Mutating a nanobody against a Variovorax UxaA family hydrolase

The target is a UxaA family hydrolase from Variovorax, or possibly one domain of it: MKRSIRLAAEDNVAIAFEEIVPDDWVECASIALRASSLVPFGHKIALVDIPKGQPVFRYGVPIGFTLSDVPSGAHVHSHNLCTYFLDHQ

The starting nanobody, numbered sequentially rather than by an antibody scheme: QVQLQESGGGLVQPGGSLRLSCAASGSDISRYYVGWYRQAPGKQREPVAISARSGITAYAEPVKGRFTISRDNAQNKVYLQMNSLKPEDTAVYYCWLYDPGTYTSSWGQGTQVTVSS

This is the structural model for those sequences.
Amino acid sequence: MKRSIRLAAEDNVAIAFEEIVPDDWVECASIALRASSLVPFGHKIALVDIPKGQPVFRYGVPIGFTLSDVPSGAHVHSHNLCTYFLDHQ
Amino acid sequence: QVQLQESGGGLVQPGGSLRLSCAASGSDISRYYVGWYRQAPGKQREPVAISARSGITAYAEPVKGRFTISRDNAQNKVYLQMNSLKPEDTAVYYCWLYDPGTYTSSWGQGTQVTVSS
Repeated sequence: MKRSIRLAAEDNVAIAFEEIVPDDWVECASIALRASSLVPFGHKIALVDIPKGQPVFRYGVPIGFTLSDVPSGAHVHSHNLCTYFLDHQ
Repeated sequence: QVQLQESGGGLVQPGGSLRLSCAASGSDISRYYVGWYRQAPGKQREPVAISARSGITAYAEPVKGRFTISRDNAQNKVYLQMNSLKPEDTAVYYCWLYDPGTYTSSWGQGTQVTVSS
């Protein structure tokens, strides 16, 4: 299985720890999911279905929102993610 | 099951300000990401602002620097301060809660904001 890591328990994406190709089985902690697209090393893969317009969380931070429906196992990147502007208090 | 009720919408001139409020009941908002979405006629519902449980806030580009989200966990309320309003901000504004443990959202009924001269 290909390796990925979820940086925080509340994240809906994981970070690819090696290059993932379509139909690969991907392990993230106790979850196994099937990749639907190529996910380069260090990029994000969806752990669950993320409906259009919903936030993407990485390390508990809402980094952006989806531009389309993103199924579990899909690559999450600039083609389907619009980033937020963060404001730390 | 959490229930959300928005208030504070209305008609305002360009350059004006409004403060939206969202009262939550049925659960403590401290366990959720909270936020605001908006939908203009004929357009998709789009995100506006999010307040993470950690206190980090995030804004969509069109409202950056003009809108401020805040939360009051003790009173179970979420706010959106909207300054320097533009006609493009005209929309129904929805309060939103997100449970990161179940990946589920809850929505309010919406409050109309109209920015017109």

All structures and binding outcomes here are computed predictions, not measurements.

1. Taken alone, the Y59M variant may well bind as tightly as the starting design, according to the prediction. The binder's Tyr59, in CDR2, makes a backbone-to-backbone hydrogen bond with target Phe85 and rests against target Asp87. Methionine keeps the bond and loses the packing, which suggests the ring adds little. The starting design remains the baseline.

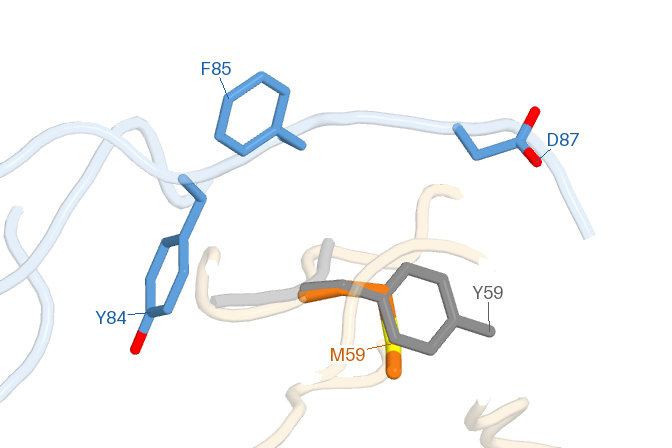
Y59M, with the old side chain in gray, the new one in orange, and target Tyr84, Phe85 and Asp87 in blue. These views use one predicted model apiece and draw its polar contacts as dashes; the text goes by what most predictions agree on, which may be fewer bonds.

2. A58L: predicted binding deteriorates versus the baseline. The binder's Ala58, in CDR2, sits against target Tyr84, and with leucine there the nanobody cannot be placed reliably on the target. A space that suits a methyl group is probably too tight for a larger, branched side chain. Alanine stays.

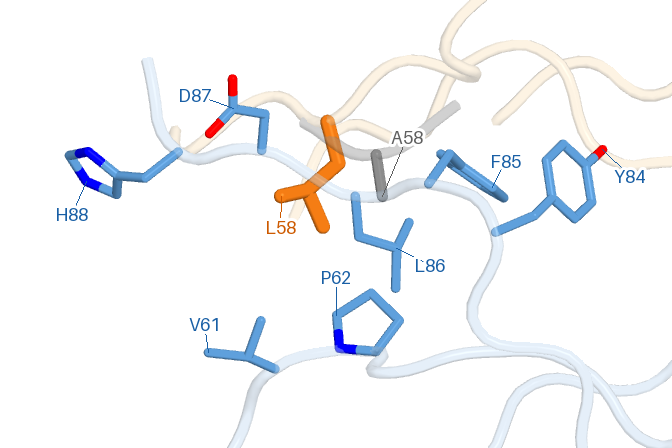
A58L, with target residues including Pro62, Tyr84 and Leu86.

3. The Y33L variant is predicted to be a weaker binder than the baseline. In CDR1, the binder's Tyr33 packs against target Glu10 and Phe57, and hydrogen bonds to Glu10 and the backbone of target Gly60. Leucine gives no trustworthy complex and is dropped. It lacks both ring and hydroxyl, so either loss could be responsible.

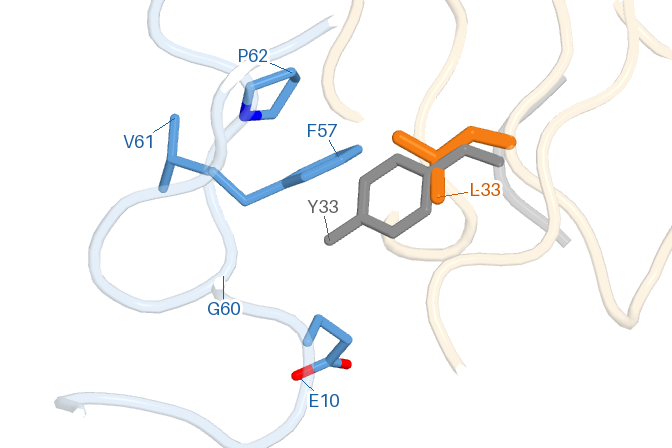
Y33L, with target residues including Glu10, Phe57 and Gly60.

4. If I56N goes ahead, the baseline is expected to remain the better binder. The binder's Ile56, in CDR2, leans on target His88, whereas the asparagine variant has no clear binding mode. A polar amide may be a poor substitute for that nonpolar surface, and isoleucine is retained.

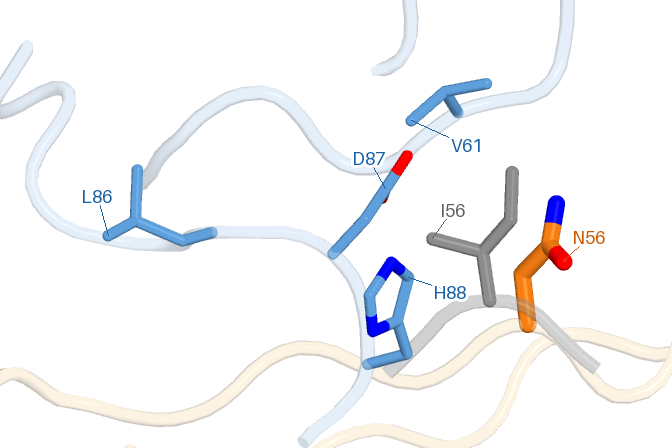
I56N beside target Val61, Leu86, Asp87 and His88.

5. Taken alone, Y33F is predicted to bind less tightly than the baseline. Phenylalanine preserves the ring that lies against target Glu10 and Phe57, yet the docking becomes uncertain. Only the hydroxyl is removed, so its hydrogen bonds to target Glu10 and Gly60 look important. The binder keeps Tyr33.

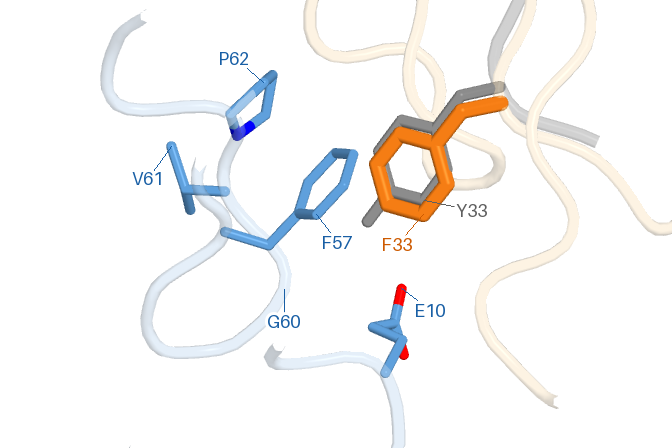
Y33F, with target Glu10, Phe57 and Gly60 among the residues shown.

6. T57P: modelled binding falls below the baseline. The binder's Thr57, in CDR2, has hydrogen bonds to the backbone of target Asp87, including one from its own backbone. Proline yields no dependable arrangement and is discarded. It has neither a backbone NH nor a hydroxyl, and it restricts the chain's shape, any of which could upset this pairing.

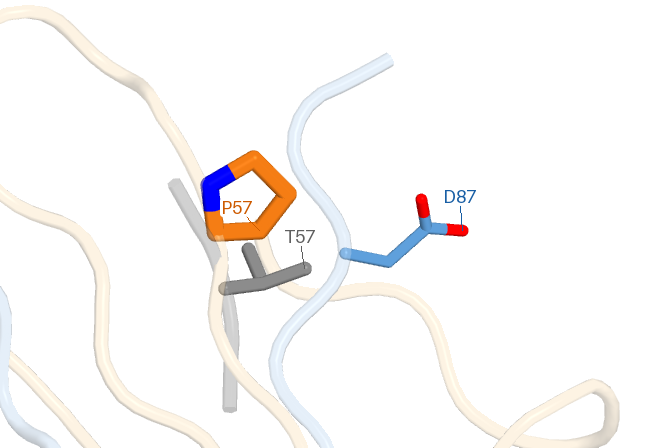
T57P next to target Asp87.

7. The A52R variant is computed to be a weaker binder than the baseline. The binder's Ala52, in CDR2, only grazes target Pro62, and arginine leaves the complex poorly defined. Light contact need not mean spare room: a long, charged side chain may crowd this spot. The baseline is unchanged.

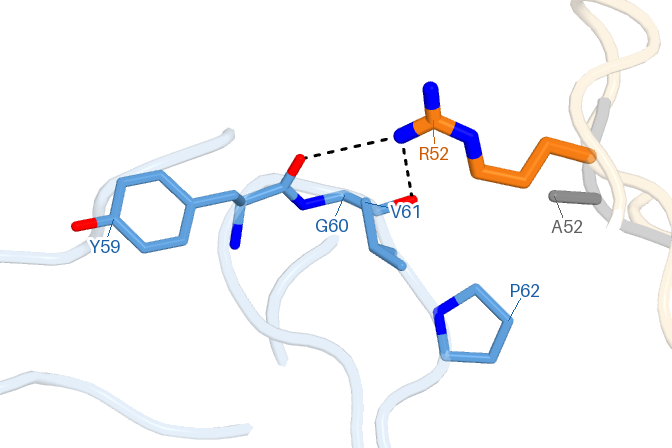
A52R with target Tyr59, Gly60, Val61 and Pro62.

8. If Y98N is made, the baseline is predicted to be the stronger of the two. The binder's Tyr98, in CDR3, lies against target Phe57, but no convincing placement emerges with asparagine. The small amide probably cannot replace the contact between aromatic side chains, and tyrosine stays.

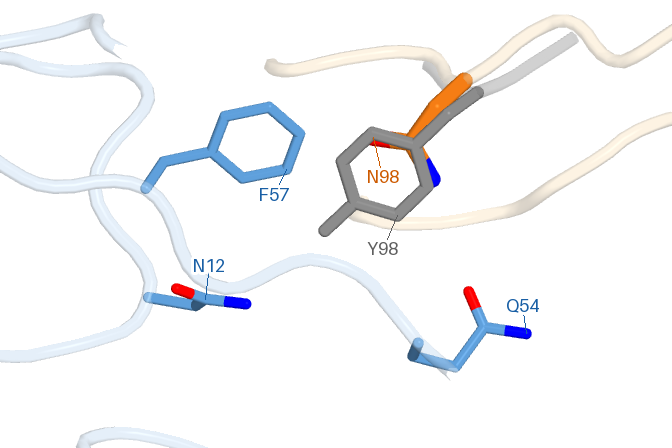
Y98N alongside target Asn12, Gln54 and Phe57.

9. Taken alone, Y103H is predicted to bind far more tightly than the baseline. The binder's Tyr103, in CDR3, touches target Asn12 and Val48, and histidine does the same. Elsewhere, binder Ala58 picks up packing against target Leu86. The smaller ring might let the nanobody settle differently, but the contacts do not really explain so large a gain. Y103H joins the baseline.

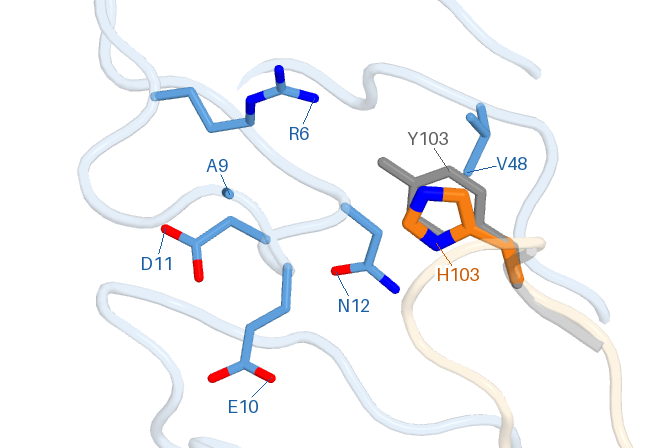
Y103H, with target residues including Asn12 and Val48.

10. Y59R: predicted binding improves greatly over the baseline. Arginine keeps the backbone bond to target Phe85 and replaces tyrosine's packing against target Asp87 with a salt bridge. Binder Thr57 also gains a hydrogen bond to Asp87, while binder Ile50 loses a contact with target Phe57. Since methionine made little difference here, the complementary charge is the likely benefit. The baseline now carries Y103H and Y59R.

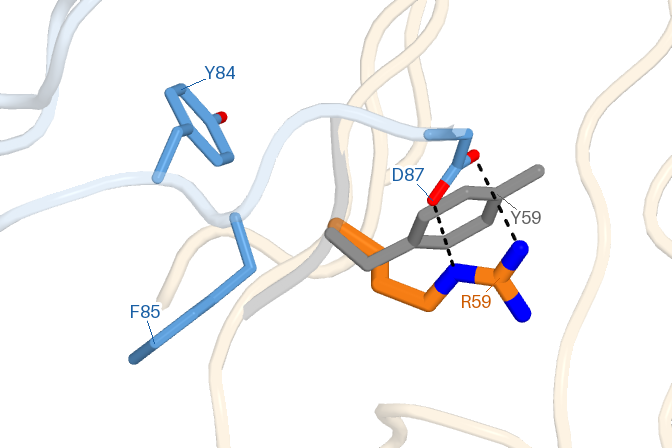
Y59R beside target Tyr84, Phe85 and Asp87.

11. The Y33R variant is modelled as a much weaker binder than the baseline. Arginine could in principle pair with target Glu10, but no reliable complex forms in the prediction. It probably cannot reproduce the way tyrosine lies against target Phe57 while bonding to both Glu10 and Gly60. The mutation is dropped.

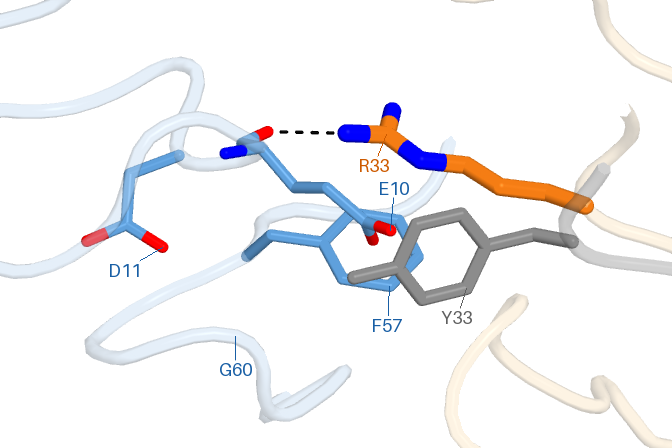
Y33R with target Glu10, Asp11, Phe57 and Gly60.

12. If R53Y goes ahead, the baseline is expected to be the better binder by a wide margin. The binder's Arg53, in CDR2, forms a salt bridge with target Glu10. Tyrosine offers only a hydrogen bond, and binder Tyr33 loses its own bond to that glutamate. The cost plausibly reflects both the missing charge and the disturbed network, and arginine is kept.

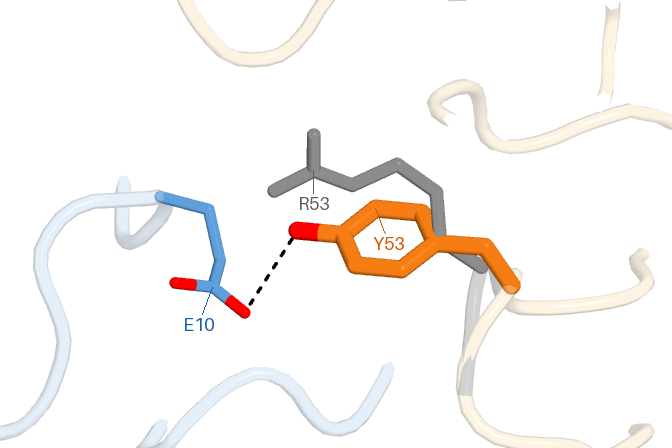
R53Y next to target Glu10.

13. Taken alone, I50W is computed to bind far less tightly than the baseline. The binder's Ile50, in CDR2, nestles against target Pro55, Pro62 and Tyr84. Tryptophan keeps these and reaches target Gly64 and Phe65, while binder Tyr33 gains contact with Pro62. The added contacts do not explain the loss, though the bulky ring may strain the fit. Isoleucine stays.

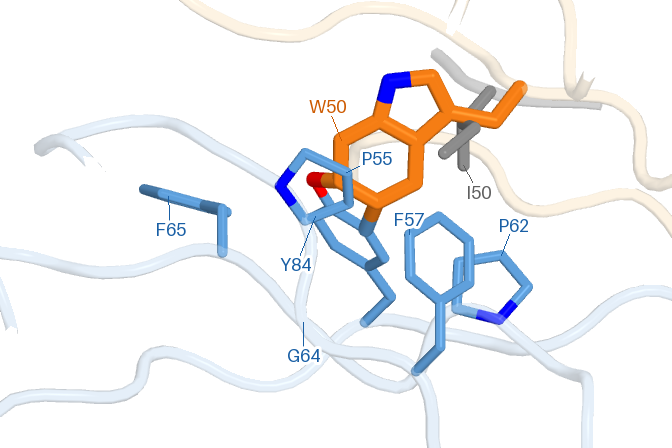
I50W among target Pro55, Phe57, Pro62, Gly64, Phe65 and Tyr84.

14. R59N: predicted binding deteriorates sharply versus the baseline. Asparagine preserves the backbone bond to target Phe85, but the salt bridge to target Asp87 becomes a hydrogen bond from a neutral side chain. This supports the idea that charge, perhaps together with reach, matters more here than polarity alone. The binder keeps Arg59.

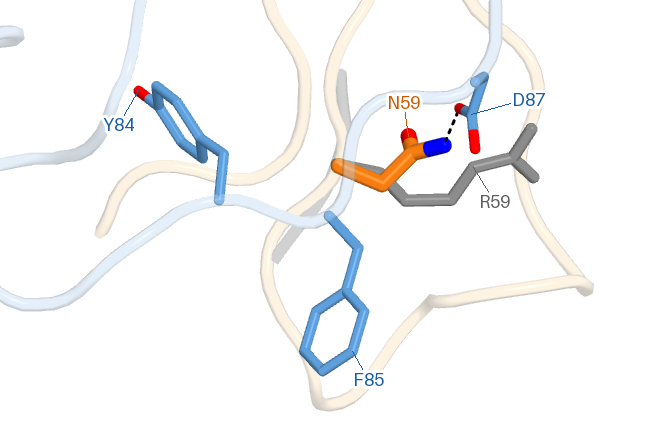
R59N with target Tyr84, Phe85 and Asp87.

15. The P100H variant is about the same as the baseline in predicted binding. The binder's Pro100, in CDR3, rests against target Glu10, and so does histidine, without adding a hydrogen bond or salt bridge. Either ring seems adequate for this contact, and the baseline retains proline.

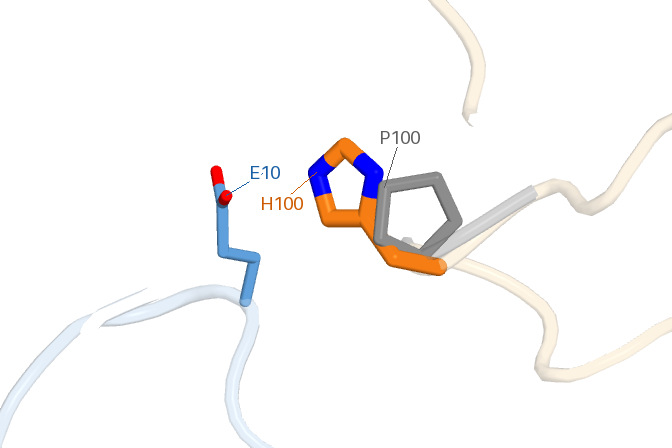
P100H beside target Glu10.

16. If G55S is made, the baseline is predicted to remain much the better binder. The binder's Gly55, in CDR2, has no consistent target contact. Serine packs against target Gln89 and forms a backbone-to-backbone hydrogen bond with it, while binder Ile56 and Thr57 gain packing with target Val61 and Gln89, respectively. However, Thr57 loses a hydrogen bond to target Asp87, and binder Ala58 loses touch with target Leu86. The loop may be shifting away from more valuable contacts, and glycine stays.

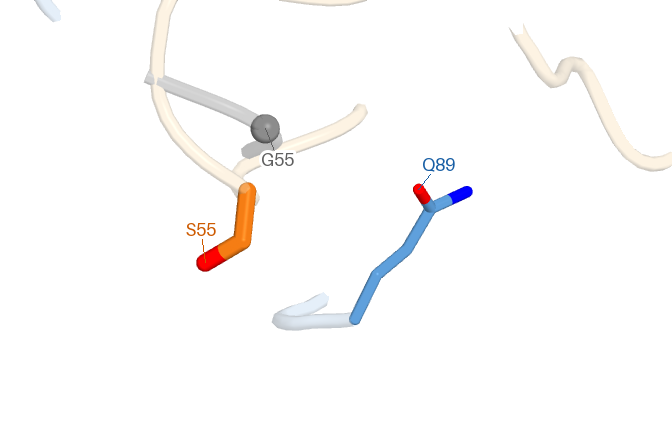
G55S next to target Gln89.

The best design overall carries Y59R and Y103H, has a confidently modelled interface, and is predicted to bind far better than the start: QVQLQESGGGLVQPGGSLRLSCAASGSDISRYYVGWYRQAPGKQREPVAISARSGITARAEPVKGRFTISRDNAQNKVYLQMNSLKPEDTAVYYCWLYDPGTHTSSWGQGTQVTVSS

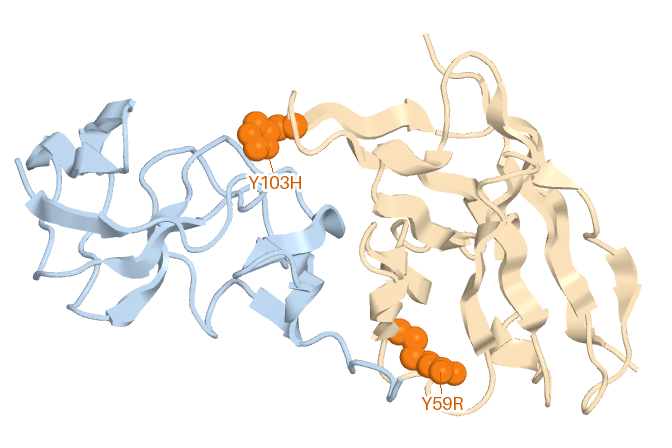
The whole final complex, with the target in pale blue, the binder in pale orange, and the Y59R and Y103H side chains as orange spheres.

The predictions favor a binder that meets two of this target's acidic loop residues with arginines: binder Arg53 for target Glu10, and binder Arg59 for target Asp87. Neutral hydrogen bonding is a poor substitute at either site. Binder position 33 favors tyrosine, apparently because it combines ring packing with a well-placed hydroxyl.

In the binder's CDR2, the predictions favor preserving the backbone pairing of positions 57 and 59 with target Asp87 and Phe85, along with small residues at 52, 55 and 58 and isoleucine at 50 and 56. In CDR3, they favor aromatic Tyr98 against target Phe57 and His103 against target Val48, while position 100 accepts proline or histidine. They argue against proline at binder position 57, asparagine at 56 or 98, and extra bulk at 50, 52, 55 or 58, even when that bulk creates new contacts.